# Nanobody mutations against YecD

The target is the isochorismatase family protein YecD.

Target sequence: MEIAENAALIVVDVQEGFEDEAYWGPRNNPEADRNIAGLIDAWQSSGRPVVFVRHDSPKPDSPLRVGQPGNGFKGYVEERRGKGDGPGLLLTKSVNSAFYGTPDLKEWLDRSGIRQLVVAGIQTNMCVETTARMGGNLGYEVFVPLDATHTFDLAGPWGWTLGADELARATAVSLHGGGFAKVVSSAELIAAAE

Starting nanobody, numbered sequentially rather than by an antibody scheme: QVQLQESGGGLVQAGGSLRLSCAASGRTSSINAMGWFRQAPGTEREFVAAIWVGNGRAYYADSVKGRFTISIDKAKNTVYLQMNSLKPEDTAVYYCAANEGGYWGPRGNYWGQGTQVTVSS

Predicted complex (target, then binder):
Amino acid sequence: MEIAENAALIVVDVQEGFEDEAYWGPRNNPEADRNIAGLIDAWQSSGRPVVFVRHDSPKPDSPLRVGQPGNGFKGYVEERRGKGDGPGLLLTKSVNSAFYGTPDLKEWLDRSGIRQLVVAGIQTNMCVETTARMGGNLGYEVFVPLDATHTFDLAGPWGWTLGADELARATAVSLHGGGFAKVVSSAELIAAAE
Amino acid sequence: QVQLQESGGGLVQAGGSLRLSCAASGRTSSINAMGWFRQAPGTEREFVAAIWVGNGRAYYADSVKGRFTISIDKAKNTVYLQMNSLKPEDTAVYYCAANEGGYWGPRGNYWGQGTQVTVSS
């Protein structure tokens, strides 16, 4: 696996509001935060671009809405913002895809000559999946380190409820098997970026 | 429309047990989760426990893990909270809640009237 010197790490929605267990319910992958931090460290130490994505929820009841502590990045992300010698970008969005945020992500990537994306963060089956799928559709080479994502149990139609691990597996199969992204481990990406 | 009716509250000594019940009536087919919140005087309402109606999976606030158990009788549309090893800190009005959303959250669309639980030392 080859990772370009300008491959961008897109850190999706790693925000304090996702710690609200009463709102979200059970989550998977207790290692996600450590793996995300490791990816940020590897990207920053190698001078590669890091895009930090903040979701500004338009829903008044959301723990990700602007104007309260849940909108802020998790501490380990905030500590790392502005570190390293590589380019950085703060992107905000109110929908699932980071490609529909501000500033325009596609324009920024293209002007920077970036063709490889690593998409990590929260939620595996929502903003991560949507961003990764759109990146693949737009012609980027996309990697998703599944172990650097997490999600929550989710209720659907007809009384169906899927567990967070089931949702993550479905996302991985859809993205990888559908040819939108290469689903990998964070350790593989960190080693390749050295 | 969904109506929620709690029962089972009361006065109990520390170390004792109580079982709360919450019966849901009305258009219950749209409910995805049921649960319990509590509010002590001078505090904000806090999460206690919740259960997914579809698969029976339960989750708990850290303060009650190992002491409280939530369960559901789907045929009766009734959720129960078994509260063991009660402490004076558990004294509160306990509210049943039901949620139609894909996630459990404080915007739960329906609330009961509450039932008082008082734990004496």
């Amino acid at each position: 696996m080859e990772i370009a010197e300008n491959a961008a790490l897109i850190v999706v929605d790693v925000q304090e509001g996702f710690e609200d267990e009463a709102y979200w319910g059970p989550r998977n992958n207790p290692e996600a935060d450590r793996n995300i931090a490791g990816l940020i460290d590897a990207w920053q130490s190698s001078g590669r671009p890091v895009v930090f994505v903040r979701h500004d929820s338009p829903k008044p009841d959301s723990p990700l809405r602007v104007g309260q502590p849940g909108n802020g990045f998790k501490g380990y992300v905030e500590e790392r913002r502005g570190k390293g010698d590589g380019p950085g970008l703060l992107l905000t969005k109110s929908v699932n895809s980071a490609f529909y945020g501000t500033p325009d992500l596609k324009e920024w990537l293209d002007r920077s000559g970036i063709r490889q994306l690593v998409v990590a963060g929260i939620q595996t089956n929502m903003c991560v999946e949507t961003t990764a799928r759109m990146g693949g559709n737009l012609g980027y080479e996309v990697f998703v380190p599944l172990d650097a994502t997490h999600t929550f149990d989710l209720a659907g139609p007809w009384g169906w409820t899927l567990g967070a691990d089931e949702l993550a597996r479905a996302t991985a199969v859809s993205l990888h098997g559908g040819g939108f992204a290469k689903v990998v481990s964070s350790a593989e990406l960190i080693a390749a970026a050295e | 429309q969904v109506q929620l009716q709690e029962s089972g509250g009361g006065l109990v000594q520390a170390g004792g047990s109580l079982r709360l019940s919450c019966a849901a009536s009305g258009r219950t087919s749209s409910i995805n989760a049921m649960g319990w919140f509590r509010q002590a005087p001078g505090t904000e309402r806090e999460f206690v426990a919740a259960i997914w109606v579809g698969n029976g999976r339960a989750y708990y606030a850290d303060s009650v893990k190992g002491r409280f158990t939530i369960s559901i009788d789907k045929a009766k549309n009734t959720v129960y909270l078994q509260m063991n090893s009660l402490k004076p800190e558990d004294t509160a009005v306990y509210y049943c809640a039901a949620n139609e959303g894909g996630y459990w959250g404080p915007r739960g669309n329906y609330w009961g009237q509450g039932t008082q639980v008082t734990v004496s030392s």

All structures and outcomes here are computed predictions, and none has been tested in the laboratory.

## Trp104 to Ile and Arg107 to Tyr

In the binder's CDR3, Trp104 shares a backbone hydrogen bond with target Tyr23, while Arg107 grazes target Tyr23 and Asp61. Mutating both puts the variant far behind the starting design, which remains the incumbent. No reliable binding pose is predicted, so contacts cannot show which mutation is responsible.

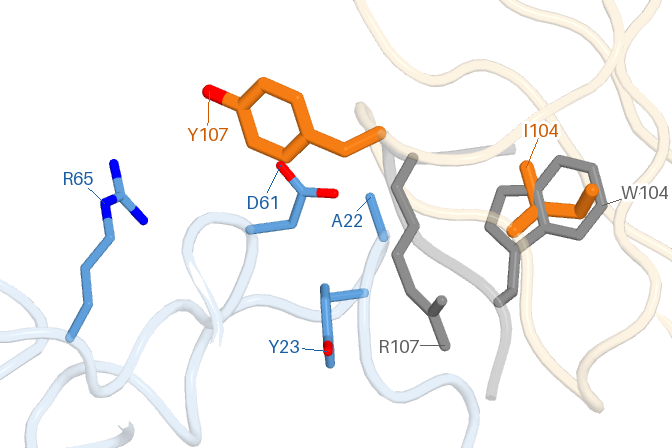
Trp104 to Ile and Arg107 to Tyr are overlaid on the earlier pose, with old side chains gray, new ones orange and target Ala22, Tyr23, Asp61 and Arg65 blue. Here and below, any dashes link polar atoms that lie close in one sampled model; the text follows the consensus of the predictions, so the two can differ.

## Tyr59 to Trp and Tyr103 to Asn

Tyr59 in CDR2 rests on target Pro26. Tyr103 in CDR3 lies against target Trp24 and Leu154 and hydrogen-bonds to target Gln123. The variant outperforms the incumbent in silico by a wide margin, and both mutations are carried forward.

Trp59 covers target Gly25 and Pro26 and hydrogen-bonds to the backbone of target Glu21, while Asn103 keeps only faint contacts. Binder Lys65 gains a salt bridge to target Glu21, and binder Arg57 settles against target Asp153. The broad indole plausibly suits this glycine-proline loop, though the pair does not separate the two effects.

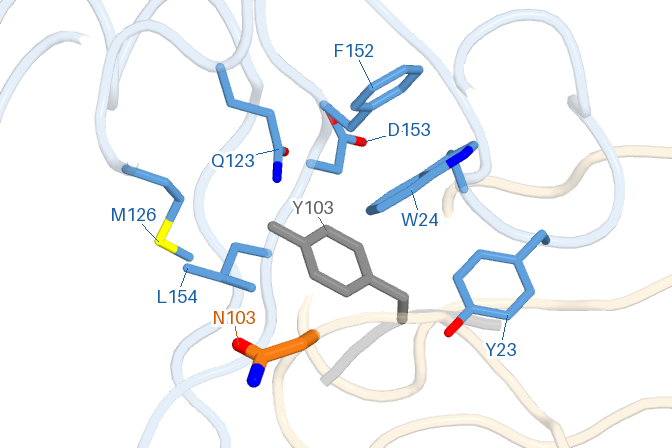
Tyr103 to Asn is shown among target residues including Tyr23, Trp24, Gln123 and Leu154.

## Gly102 to Ile and Trp104 to Gln

In CDR3, Gly102 makes a backbone hydrogen bond with target Ala155, and Trp104 now only brushes target Tyr23. This pair comes out far behind in the prediction. Gln104 reaches target Trp24, Leu154 and the Asp153 backbone, but Ile102 has no stable contact. The loop may be rearranging at a cost that the new contacts do not repay.

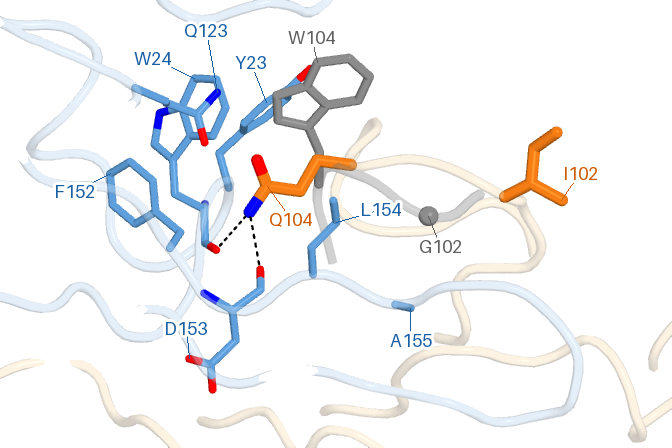
Gly102 to Ile and Trp104 to Gln appear with target residues including Trp24, Asp153, Leu154 and Ala155.

## Gly54 to Arg and Arg107 to Leu

Gly54 in CDR2 skims target Gly159 and Thr161, and Arg107 has no consistent partner in the incumbent. The variant underperforms heavily in silico and has no dependable pose. Arginine might crowd the CDR2 turn, but its effect cannot be told from that of the leucine.

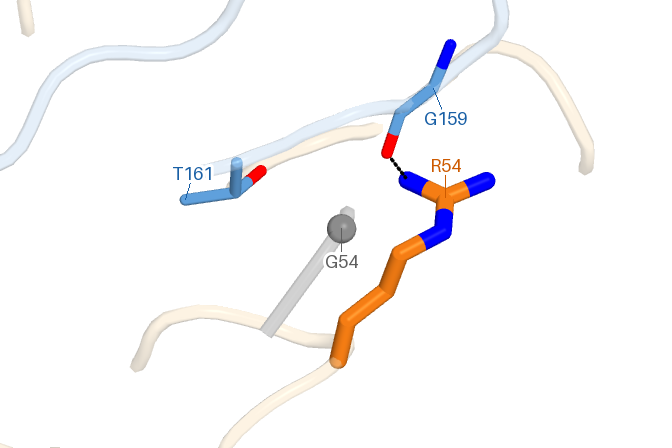
Gly54 to Arg is drawn with target Gly159 and Thr161.

## Gly101 to Tyr and Gly102 to Asp

Both CDR3 glycines meet target Ala155, Gly101 lightly and Gly102 through its backbone hydrogen bond. The prediction places the variant far behind the incumbent. Tyr101 finds no lasting partner, and Asp102 loses the bond and merely grazes target Lys59. Removing both glycines may restrict the shapes the loop can take.

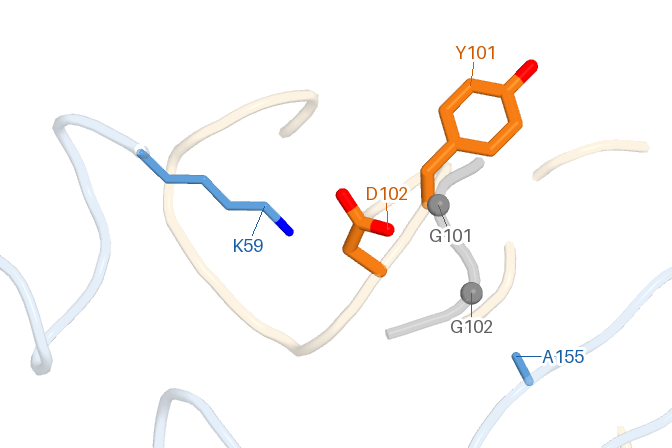
Gly101 to Tyr and Gly102 to Asp appear with target Lys59 and Ala155.

## Gly101 to Val

Binder Gly101, at the edge of target Ala155, now changes alone. The variant is predicted to bind much more weakly. Val101 makes no steady contact, and target Glu21 loses both its salt bridge with binder Lys65 and its like-charge proximity to binder Asp62. These distant changes suggest that a larger residue here reshapes CDR3 and shifts the whole nanobody.

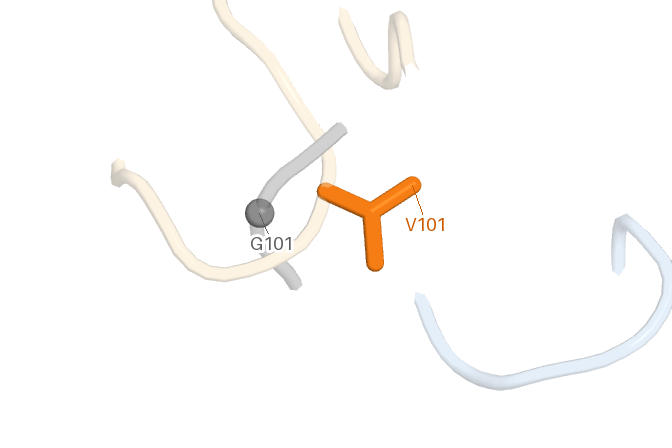
Gly101 to Val is shown with no target residue near enough to draw.

## Arg57 to Tyr

Arg57 in CDR2 lies against target Pro26 and Asp153 and forms a salt bridge with the latter. With tyrosine here, the design falls far behind in the prediction. No trustworthy pose emerges, probably because a neutral ring cannot replace the charge pairing.

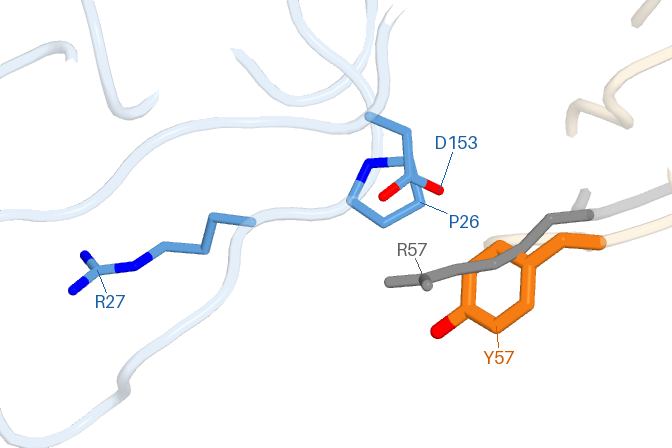
Arg57 to Tyr is drawn with target Pro26, Arg27 and Asp153.

## Gly102 to Ser and Gly105 to Ser

In CDR3, Gly102 bonds to the backbone of target Ala155, and Gly105 just reaches target Tyr23. The double serine variant comes out ahead in the prediction and becomes the incumbent.

Ser102 gives up the backbone bond and only brushes target Leu154, while Ser105 sits against target Asp61 and hydrogen-bonds to it. A small hydroxyl is a natural partner for a carboxylate and may explain the gain, although neither serine is introduced alone.

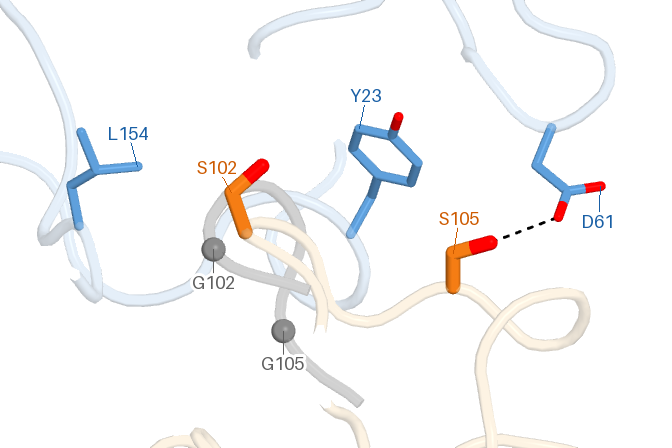
Gly102 to Ser and Gly105 to Ser appear with target Tyr23, Asp61 and Leu154, the old binder overlaid on the new pose.

## Asn55 to His and Trp104 to Tyr

Asn55 in CDR2 hydrogen-bonds to target Asp153 and touches target Thr161, while binder Trp104 has its backbone bond with target Tyr23. In silico, the variant greatly underperforms the incumbent. Both new residues preserve these interactions, so the contacts do not explain the drop.

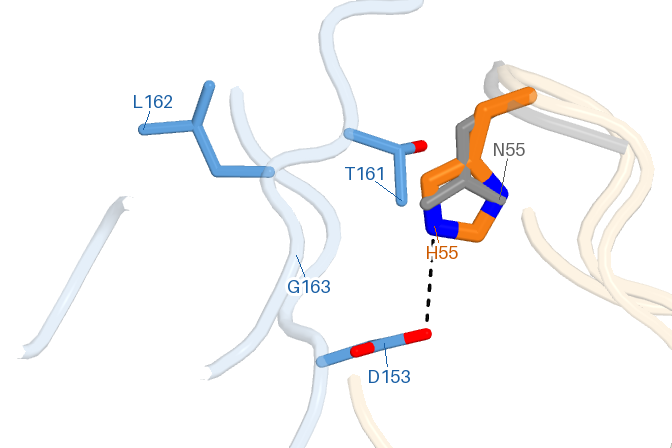
Asn55 to His is shown with target Asp153, Thr161, Leu162 and Gly163.

## Ser102 to Leu

Binder Ser102 has only glancing contact with target Leu154. The leucine variant is predicted to bind more weakly. Leu102 merely skims target Leu154 and Ala155, so it probably adds hydrophobic bulk without burying it.

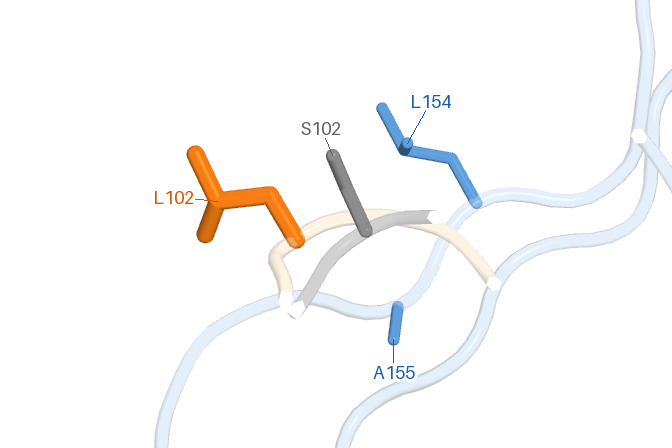
Ser102 to Leu is drawn with target Leu154 and Ala155.

## Trp59 to Tyr

Binder Trp59 covers target Gly25 and Pro26 and hydrogen-bonds to the target backbone at Glu21 and Ala22. Restoring tyrosine leaves the design far behind in the prediction.

Tyr59 touches target Glu21, Gly25 and Pro26 but lacks the backbone bonds. Binder Arg107 also loses its hold on target Asp61, including a salt bridge, although binder Ser102 gains a bond to the backbone of target Ala155. This single reversal supports the value of tryptophan, likely because the indole packs and donates a hydrogen bond at once.

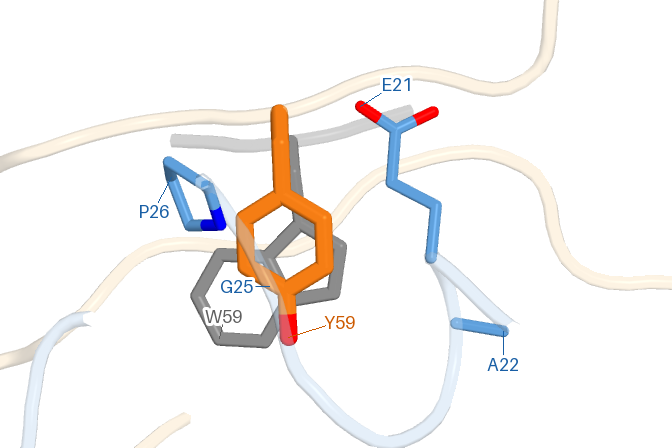
Trp59 to Tyr appears with target Glu21, Ala22, Gly25 and Pro26.

## Pro106 to Ala

Pro106 in CDR3 makes marginal contact with target Asp61. Alanine outperforms it in silico, and this variant becomes the incumbent.

Ala106 has no steady contact of its own. Binder Asn103 gains a hydrogen bond to target Tyr23, while binder Arg107 loses its salt bridge and backbone hydrogen bond to target Asp61. Removing the rigid proline ring may let the loop settle better around target Tyr23.

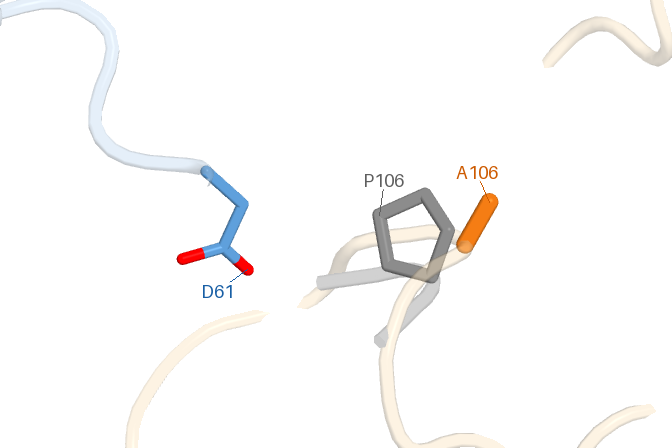
Pro106 to Ala is shown with target Asp61.

## Asn32 to Gly and Arg107 to Thr

Asn32 in CDR1 rests on target Ala155, and binder Arg107 lies along target Pro60 and Asp61. Much weaker binding is predicted for this pair. Thr107 hydrogen-bonds to target Asp61 but leaves Pro60, Gly32 only grazes target Ala155 and Thr161, and binder Asn103 loses its bond to target Tyr23. Reduced packing at either site could be the cause.

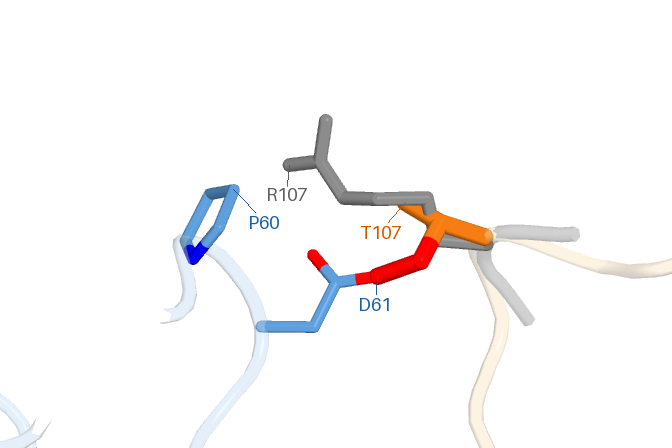
Arg107 to Thr is drawn with target Pro60 and Asp61.

## Asn32 to Ala and Trp104 to Tyr

Binder Asn32 contacts target Ala155, while binder Trp104 leans on target Ala22 and bonds to the backbone of target Tyr23. The variant comes out far behind in the prediction. Ala32 scarcely reaches its partner, Tyr104 keeps only the backbone bond, and binder Ser105 loses its bond to target Asp61. Both smaller side chains may fill their spaces less well.

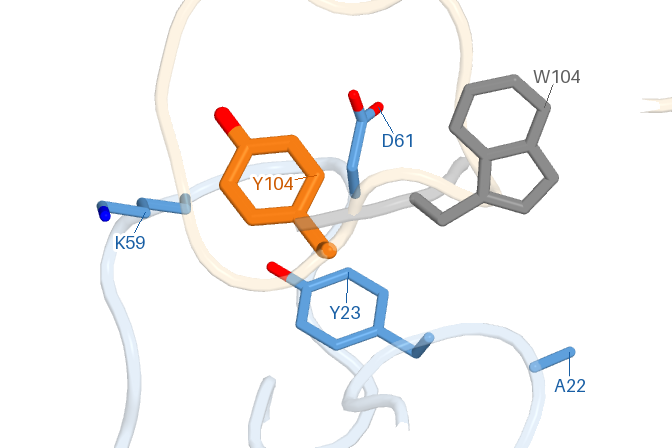
Trp104 to Tyr appears with target Ala22, Tyr23, Lys59 and Asp61.

## Asn32 to Asp

Binder Asn32, against target Ala155, is exchanged for an acid of nearly the same shape. The variant underperforms by a large margin in silico. Asp32 retains the contact, so lost packing is not the explanation. The cost may lie in partly burying a negative charge beside a nonpolar residue.

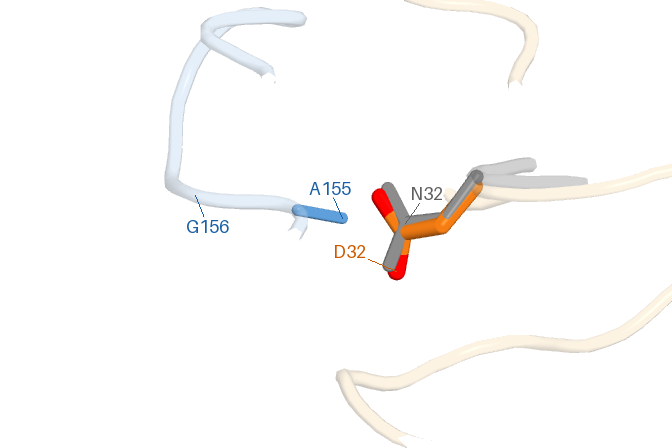
Asn32 to Asp is shown with target Ala155 and Gly156.

## Asn32 to Asp and Arg57 to Lys

Binder Asn32 meets target Ala155, and binder Arg57 touches target Pro26 while pairing with target Asp153. The prediction puts this combination far behind the incumbent, with no credible pose. Lysine keeps the positive charge, but Asp32 is already damaging alone, so whether lysine can replace arginine stays open.

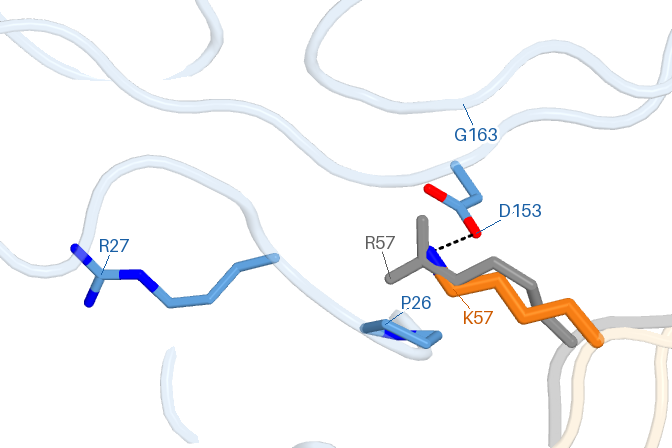
Arg57 to Lys is drawn with target Pro26, Arg27, Asp153 and Gly163.

## Ala58 to Tyr and Asn103 to Leu

Ala58 in CDR2 brushes target Pro26, while binder Asn103 lies against target Tyr23 and hydrogen-bonds to it. The variant is expected to bind far more weakly. Tyr58 adds no firm contact, and Leu103 loses steady contact with the target. Leucine's inability to form a side-chain hydrogen bond is a plausible cause, though the tyrosine may contribute.

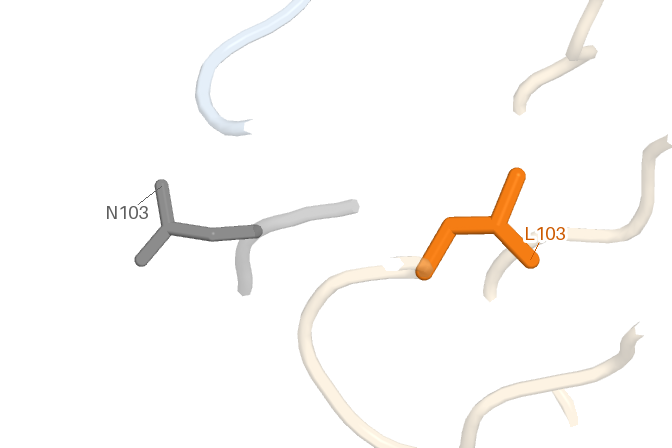
Asn103 to Leu is shown with the old binder overlaid on the new pose and no target residue close enough to draw.

## Arg57 to Leu and Arg107 to Gln

Binder Arg57 spans target Pro26 and Asp153, and binder Arg107 covers target Pro60 and Asp61. Replacing both makes the design strongly underperform in silico, and its pose is uncertain. Loss of the salt bridge to target Asp153 would fit the earlier result with tyrosine at binder position 57, but Gln107 may also matter.

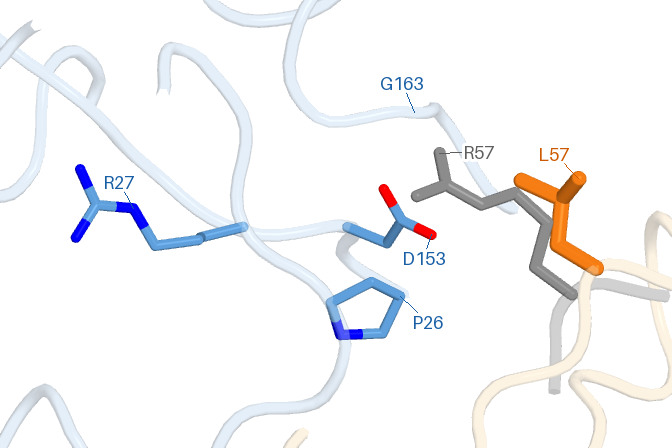
Arg57 to Leu appears with target Pro26, Arg27, Asp153 and Gly163.

## The combined mutations

The best design overall carries Tyr59 to Trp, Gly102 to Ser, Tyr103 to Asn, Gly105 to Ser and Pro106 to Ala. It far outperforms the starting nanobody in silico, and its interface is predicted with confidence.

Final sequence: QVQLQESGGGLVQAGGSLRLSCAASGRTSSINAMGWFRQAPGTEREFVAAIWVGNGRAWYADSVKGRFTISIDKAKNTVYLQMNSLKPEDTAVYYCAANEGSNWSARGNYWGQGTQVTVSS

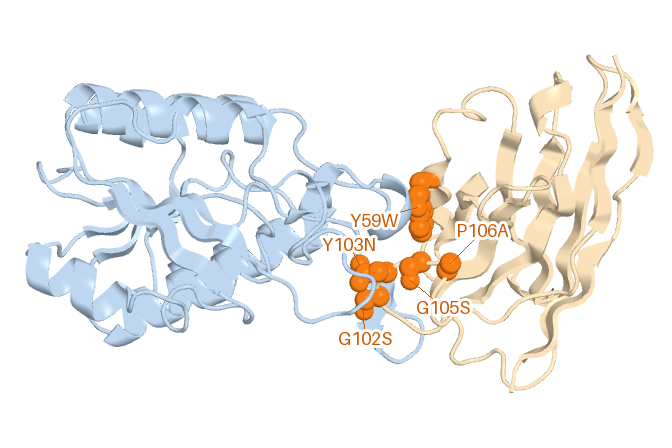
The whole final complex shows the target in pale blue and the binder in pale orange, with side chains that differ from the start as orange spheres.

## What the predictions favor against YecD

In CDR2, the predictions favor tryptophan at 59, covering target Gly25 and Pro26 and bonding to the nearby backbone, and arginine at 57, paired with target Asp153. Single mutations support both choices. Binder Trp52 and Asn55 complete the patch around target Asp153 and Thr161. From the framework, Phe47 rests on target Ala22 and Lys65 pairs with target Glu21. In CDR1, neutral Asn32 is preferred against target Ala155.

In CDR3, the favored loop has small residues at 101, 102 and 106. It presents polar Asn103 to target Tyr23, bulky Trp104 to target Ala22 and Tyr23, the Ser105 hydroxyl to target Asp61, and the long Arg107 to target Pro60 and Asp61. The preferences at these last four binder positions are less certain because they come only from paired mutations.

The predictions argue against tyrosine at binder positions 57 and 59, a negative charge at 32, and bulk at 101 or 102. They also caution against conservative-looking swaps, since a variant can keep its contacts and still fall far behind.